Designing a minibinder against a DUF1642 domain-containing protein

The surface this binder covers belongs to a DUF1642 domain-containing protein from Pseudomonadota. It offers a patch of aromatic rings and threonines, bordered by acidic side chains from a helix and a long loop. The binder has 64 residues and lays two helices over this surface, with an acidic tail reaching a separate patch.

Target sequence, possibly one domain of the protein: MPVKFDDVCTAFEFANTNGGVSEFRAFVCRQTGKIYYQTGDLDSEDSEDELPDDIEDGTKYIPLPDKRDLDLGKPLVLAFAREFLPDDYDDVRYFFSKRGAYPKFRALLARRGAIDRWHAYENEATECALREWCALHEIDIVD

Starting binder: PSFREILRELGLLAYRIAQRLAKVPGGEEADRLKREVRSVFAEIRRVRRAMAAANGEDADDADN

This is the structural model for those sequences.
Amino acid sequence: MPVKFDDVCTAFEFANTNGGVSEFRAFVCRQTGKIYYQTGDLDSEDSEDELPDDIEDGTKYIPLPDKRDLDLGKPLVLAFAREFLPDDYDDVRYFFSKRGAYPKFRALLARRGAIDRWHAYENEATECALREWCALHEIDIVD
Amino acid sequence: PSFREILRELGLLAYRIAQRLAKVPGGEEADRLKREVRSVFAEIRRVRRAMAAANGEDADDADN
């Protein structure tokens, strides 16, 4: 059963939104196209009841990847800066050699009027990477 | 409430919306739920940035 690609994108965002405070996970059942959600912060026994008993079978339930595994962090920022902010590229490289890079990058984007361009670039790269990820794991998608 | 408590409550809200979205077959209700959960994701990210700034930490290290 194919899964709607937009649902894969939502699951990916869920799995990548709470890094560090709350462990959020999402899984795609390759066979049915159904998506399952998990969080480590729920005390409710009901969250455990929403997962299949065999959720740990990695041949059936493919966990959504960490965005870093898809090179959607620093490598993507540097690629964007090289193409669209070439005069700022060295500064962006310097930002990402130190802690606190993303606030500085966001400030630069604002100064250059490039916030919307960056968001469009990031969204396109994320969708491309997720389509490749689905193909790699034999997850059938439909738009 | 602390940043941690706010994030826990937002995370629980995102989870409940996602669970409901998974049970809806599609259409306008699914589209509405997608917009709602994406709004919650954006708020979580905003709170995490505020928490990092208040603590002098960089929550963005996980995005490298």

Every structure and binding outcome here is a prediction, with no affinity measurement behind it. Mutations always refer to the binder, and each mutant is made from, and compared with, the best design so far.

What happens with p.Val24Ala, which trims a loop residue that has no lasting contact with the target? Predicted affinity rises, and the mutation is carried forward. Ala24 makes no lasting contact either. Binder Arg38 gains a hydrogen bond to the backbone of target Asp6, so the benefit may be indirect.

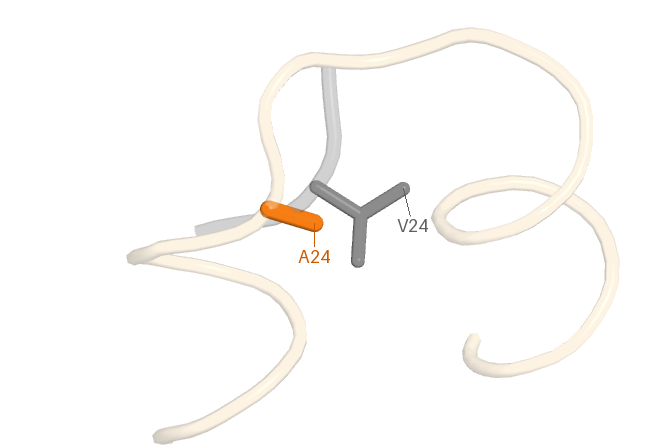
The p.Val24Ala site, with the old side chain gray and the new one orange; target residues, blue in other close-ups, are too distant to appear. In every panel, a dashed line is a polar contact in that particular model; the description keeps to bonds found in a majority of the models.

Binder Gln19, in the first helix, rests against target Glu50, while binder Arg49, in the second, grazes target Arg106. How do p.Gln19Phe and p.Arg49Gln fare together? The mutant comes out far behind in the prediction. Phe19 and Gln49 lie against the same respective partners. A nonpolar ring may suit the glutamate poorly, though neither mutation is tested alone.

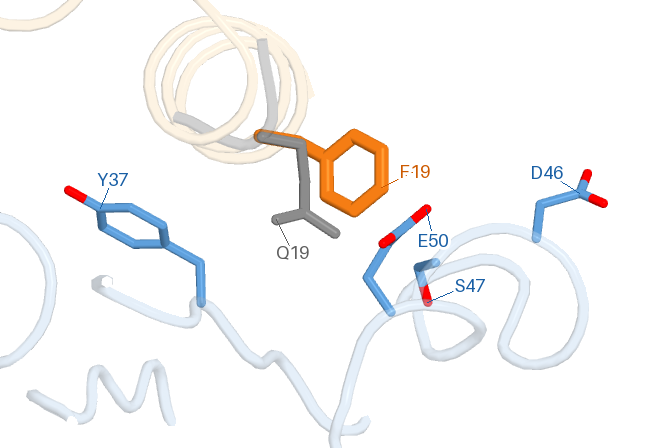
The p.Gln19Phe site with target Tyr37, Asp46, Ser47 and Glu50.

Binder Tyr15 lies against target Phe14, Tyr37, Gln38, Thr39 and Ser47, hydrogen bonding to the Ser47 backbone. Binder Arg38 bonds to target Asp6 and Thr10, and binder Ala42 has no stable partner. What follows from p.Tyr15Phe, p.Arg38Asp and p.Ala42Lys? Predicted affinity falls steeply, and the binder shifts. Phe15 keeps the ring contacts without the hydrogen bond, and Lys42 stays free. The likeliest culprit is Asp38, which replaces a salt bridge with a negative charge beside target Asp6.

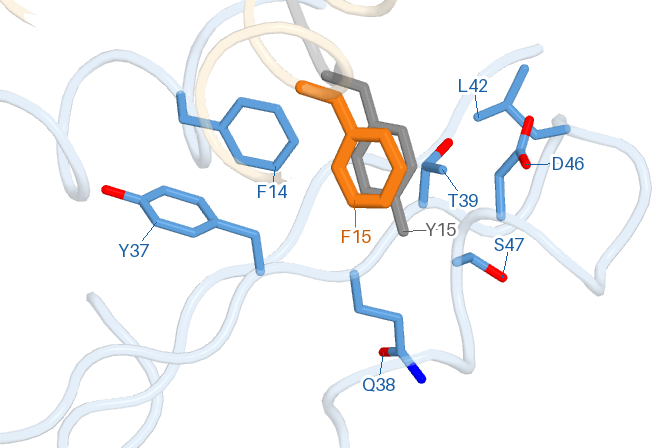
The p.Tyr15Phe site with target residues including Phe14, Tyr37, Thr39 and Ser47.

And if p.Tyr15Arg alone replaces that broadly engaged ring? This mutant is predicted to bind worse. Arg15 still reaches target Phe14, Tyr37 and Thr39 but loses Gln38 and Ser47, and binder Gln19 leaves target Glu50. A looser fit along this target loop may explain the decline.

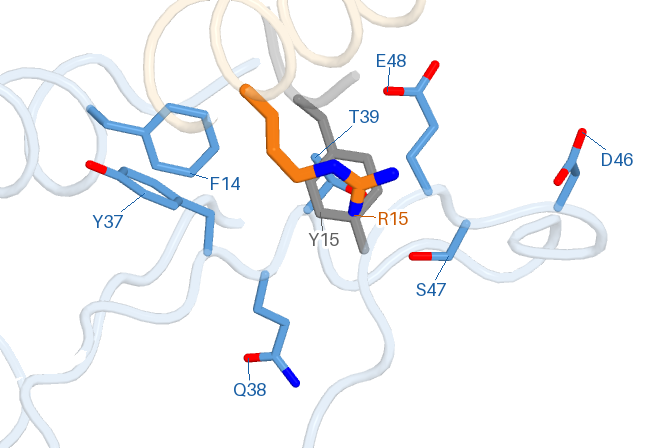
The p.Tyr15Arg site with target residues including Phe14, Tyr37, Gln38 and Ser47.

Binder Leu21 brushes target Thr10 and Tyr37, and binder Phe41 sits on target Glu13, Phe14 and Thr17. What do p.Leu21Pro and p.Phe41Tyr do? They are computed to be strongly unfavorable, and no reliable bound arrangement emerges. Proline may disrupt the first helix, or the added hydroxyl may be hard to bury.

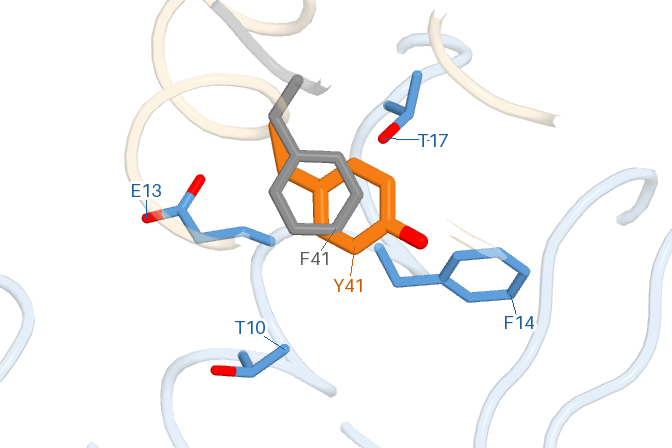
The p.Phe41Tyr site with target Thr10, Glu13, Phe14 and Thr17.

What about p.Lys34His, p.Phe41Asn and p.Arg48Tyr, all in the second helix? On either side of Phe41, binder Lys34 forms salt bridges with target Asp6 and Asp7, and binder Arg48 touches target Gly19. The set is predicted to be severely damaging, leaving the binder's placement uncertain. Losing both a positive charge and a hydrophobic contact could account for that.

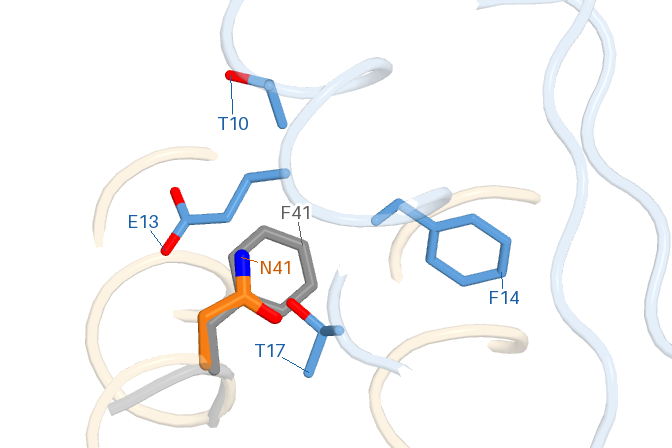
The p.Phe41Asn site, laid onto the earlier design's pose, with target Thr10, Glu13, Phe14 and Thr17.

Binder Gln19 touches target Glu50, whereas Asp61 in the binder's tail has no settled partner. Where do p.Gln19Gly and p.Asp61Ala lead? To a large fall in predicted affinity. Neither new residue holds the target, and binder Arg8 loses a salt bridge to target Asp41. Glycine may cost both a contact and some helix stability.

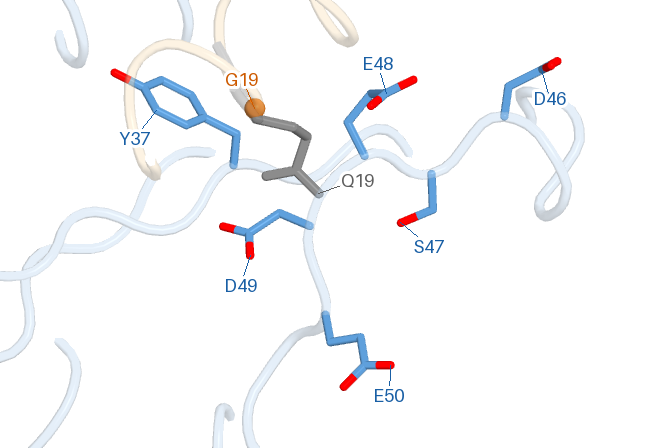
The p.Gln19Gly site with target Tyr37 and Asp46 through Glu50.

Suppose p.Phe41Asn, at the contact with target Glu13, Phe14 and Thr17, comes with p.Asp58Ile, where the tail meets target Gly100 and Pro103. What then? The mutant is predicted to bind far worse and cannot be placed with confidence. Both Asn41 mutants behave alike, suggesting that a small polar residue suits this patch poorly, although each carries other mutations.

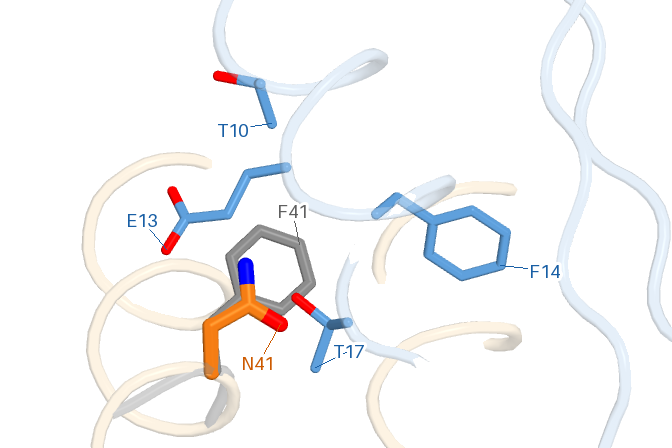
The p.Phe41Asn mutation superimposed on the earlier design's pose, beside target Thr10, Glu13, Phe14 and Thr17.

Binder Gly11 only skims target Phe24. How does p.Gly11Leu fare alongside p.Asp58Val, at that same tail contact? The pair comes out far behind in the prediction. Leu11 presses against target Phe24, but the binder shifts and Val58 hardly reaches target Gly100 and Pro103. Crowding at position 11, a loosened tail, or both may be responsible.

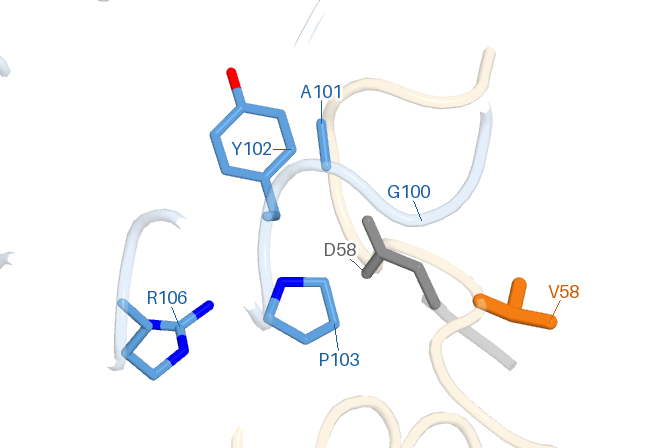
The p.Asp58Val site with target Gly100 through Pro103 and Arg106.

Binder Ala18 nestles against target Phe14 and Tyr37. What does another ring do there, through p.Ala18Tyr? Predicted affinity falls sharply, with no dependable binding pose. This mutation stands alone, so the effect is its own. The space probably fits a methyl group but cannot take a tyrosine.

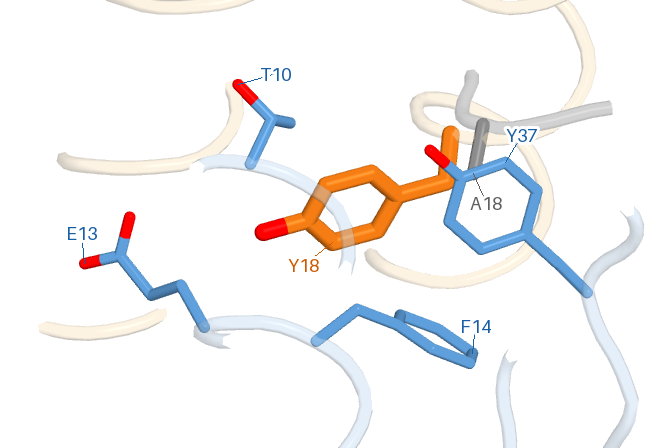
The p.Ala18Tyr site with target Thr10, Glu13, Phe14 and Tyr37.

What if p.Ala18Tyr is joined by p.Gln19Lys, at the contact with target Glu50, and p.Ala62Glu, at an unengaged tail position? The combination is computed to be highly unfavorable, again without a convincing pose. Any attraction between the lysine and target Glu50 seems unable to offset the bulky ring.

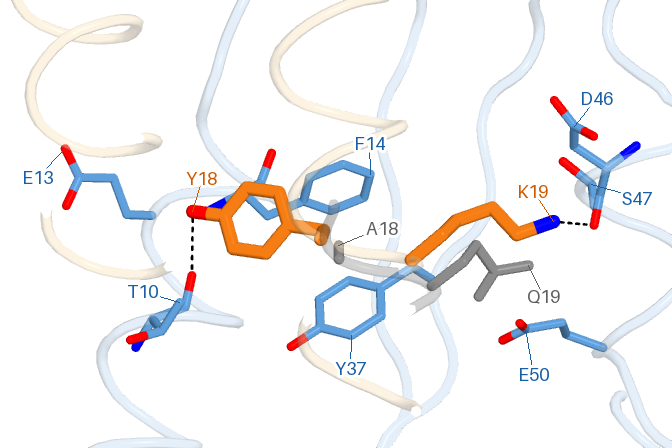
The p.Ala18Tyr and p.Gln19Lys sites with target residues including Phe14, Tyr37 and Glu50.

Binder Phe41 covers target Glu13, Phe14 and Thr17, while its neighbor Ala42 makes no regular contact. How do p.Phe41Leu and p.Ala42Phe compare? They come out ahead in the prediction and join Ala24 in the best design so far. Leu41 keeps those partners and adds target Phe24, and binder Arg45 gains a hydrogen bond to target Thr17. A branched hydrophobic side chain may fit more snugly, though Phe42, which stays off the target, could help indirectly.

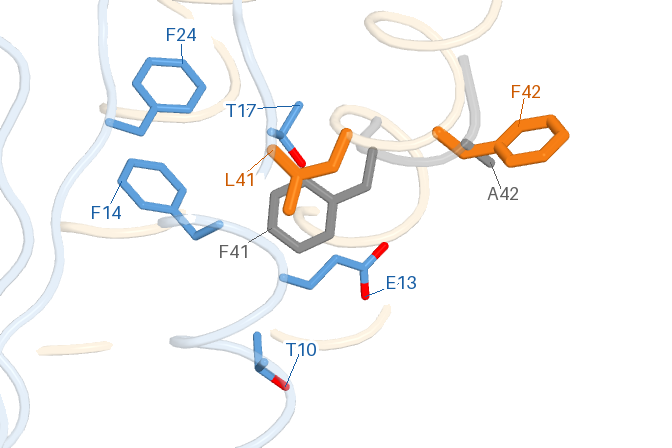
The p.Phe41Leu and p.Ala42Phe sites with target Thr10, Glu13, Phe14, Thr17 and Phe24.

Binder Asp58 now lies against target Arg99 and Gly100, and binder Phe3 and Met51 have no persistent target contacts. What comes of p.Phe3Tyr, p.Met51His and p.Asp58Glu? They are predicted to be advantageous, and all three are kept. Glu58 adds a salt bridge to target Arg99 and a hydrogen bond to the Gly100 backbone. Tyr3 and His51 remain unengaged, but binder Arg4 now meets target Val21. Glutamate's longer reach may contribute, although the credit cannot be divided.

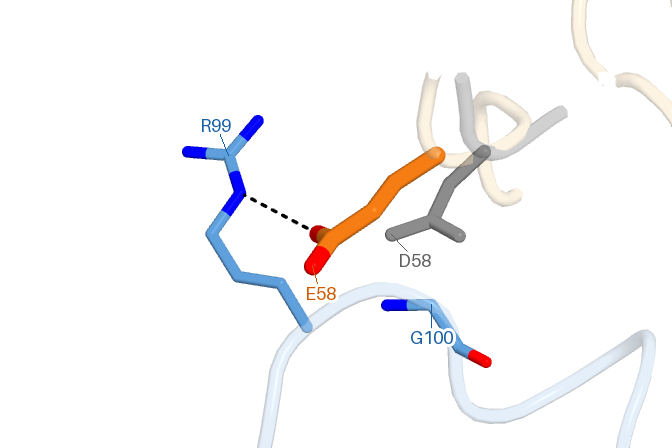
The p.Asp58Glu site with target Arg99 and Gly100.

Binder Leu7 lightly touches the target loop from Gly19 to Ser22, and binder Gly11 grazes target Ser22, Phe24 and Leu42. What happens with p.Leu7Ser and p.Gly11Trp, plus p.Glu58Gln at the new salt bridge? Predicted affinity falls. Trp11 spreads over target Gly19, Val21, Phe24, Thr39 and Leu42 and hydrogen bonds to Thr39, while Ser7 scarcely reaches the target and Gln58 loses both polar bonds. Those losses, or the strain of housing tryptophan, may outweigh the added contact.

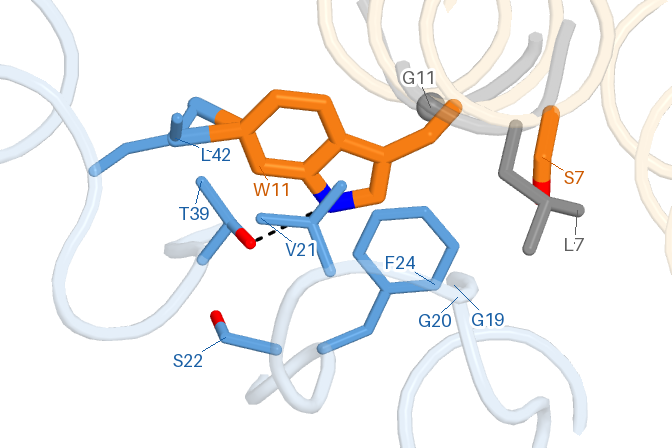
The p.Gly11Trp and p.Leu7Ser sites with target residues including Gly19, Val21, Phe24, Thr39 and Leu42.

Binder Tyr15 now contacts target Gln38, Thr39 and Ser47, while binder Asp61 and Asn64 touch target Tyr102. What do p.Tyr15Glu, p.Asp61Tyr and p.Asn64Trp bring? Predicted affinity is about the same, and they are not adopted. Glu15 retains target Thr39 and Ser47, Tyr61 adds target Lys67, Arg68 and Gly73, and Trp64 adds target Arg106. Gains and losses may cancel, or these contacts may matter little.

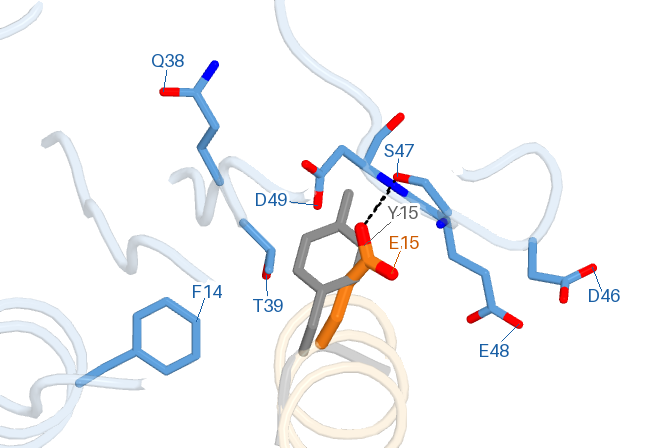
The p.Tyr15Glu site with target residues including Gln38, Thr39 and Ser47.

Binder Lys23 forms a salt bridge with target Glu50. How does p.Lys23Arg fare? It is predicted to be tolerated, with no clear gain, so lysine stays. Arg23 makes the same bridge, suggesting that either positive side chain serves.

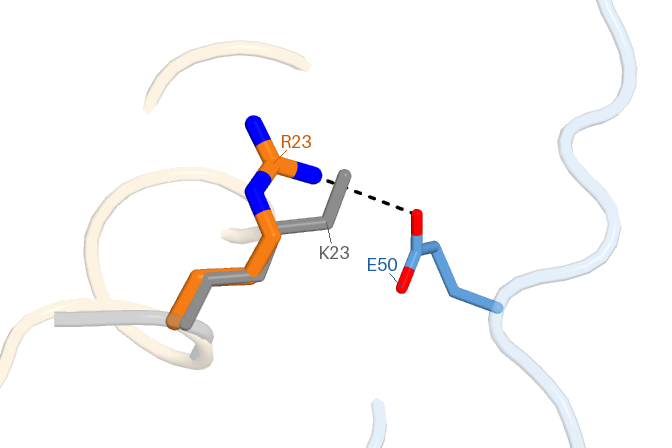
The p.Lys23Arg site with target Glu50.

Binder Leu12 leans on target Leu42, binder Tyr15 on target Gln38, Thr39 and Ser47, and binder Glu58 on target Arg99 and Gly100. What results from p.Leu12Lys, p.Tyr15Phe and p.Glu58Asp? The mutant comes out roughly level in the prediction and is set aside. Lys12 and Phe15 preserve the old contacts, with Phe15 adding target Tyr37, but Asp58 loses the salt bridge and hydrogen bond. Those bonds may be worth little, or the other mutations may compensate.

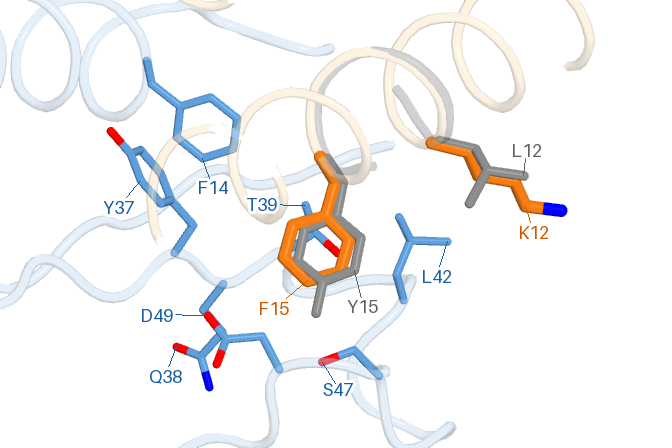
The p.Tyr15Phe and p.Leu12Lys sites with target residues including Tyr37, Gln38, Thr39, Leu42 and Ser47.

What about enlarging that same ring with p.Tyr15Trp, while p.Asp61Gly removes a side chain touching target Tyr102? Predicted binding hardly changes, and neither is retained. Trp15 meets target Thr39, Asp46 and Ser47, while the tail largely releases Tyr102. That tail contact may contribute little.

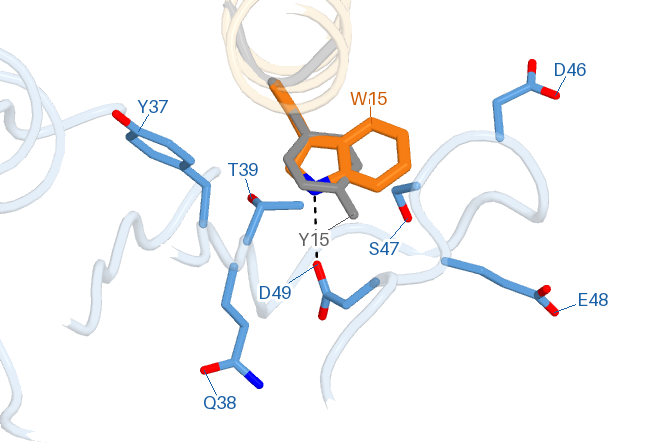
The p.Tyr15Trp site with target residues including Thr39, Asp46 and Ser47.

Binder Asn64 also rests on target Tyr102. What does p.Asn64Leu do alone? It is computed to be about neutral, so asparagine remains. Leu64 makes only glancing contact with target Tyr102 and Arg106, as might be expected of a loosely held chain end.

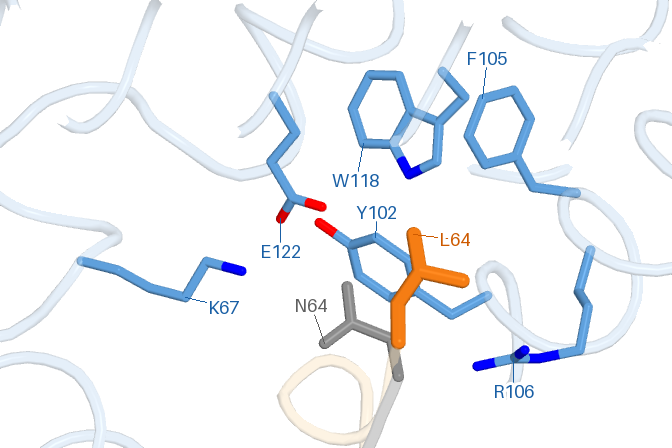
The p.Asn64Leu site with target residues including Tyr102 and Arg106.

The best design overall carries p.Phe3Tyr, p.Val24Ala, p.Phe41Leu, p.Ala42Phe, p.Met51His and p.Asp58Glu. It is predicted to bind far better than the starting binder, and its interface is modelled with confidence.

Its sequence: PSYREILRELGLLAYRIAQRLAKAPGGEEADRLKREVRSVLFEIRRVRRAHAAANGEEADDADN

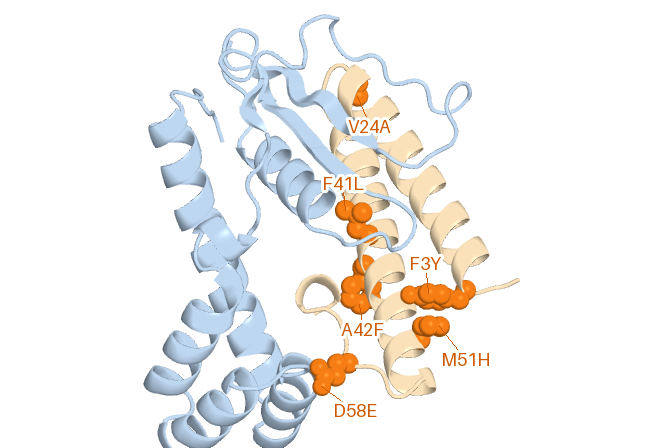
The whole final complex, with the target pale blue, the binder pale orange and the side chains that differ from the start as orange spheres.

What, then, does this target want from a binder? At the center, the predictions favor compact nonpolar side chains: binder Ala18 against target Phe14 and Tyr37, and binder Leu41, introduced together with Phe42, against target Phe14, Thr17 and Phe24. Around them, the favored design meets acid with base. Binder Arg8 pairs with target Asp43, binder Lys23 with target Glu50, and binder Lys34, Arg38 and Arg45 with the target's Asp6, Asp7 and Glu13 cluster.

Binder position 15 is more permissive, accepting phenylalanine, tryptophan or glutamate in combinations that preserve contact with target Thr39 and Ser47. Binder Glu58 reaches target Arg99, though that bridge appears dispensable, and extra bulk near the tail's end brings no clear predicted gain.

The predictions argue most directly against tyrosine at binder position 18 and arginine at 15. On the weaker evidence of combined mutations, they also favor keeping Gly11 and Gln19, and avoiding proline at 21, a negative charge at 38, and asparagine or tyrosine at 41.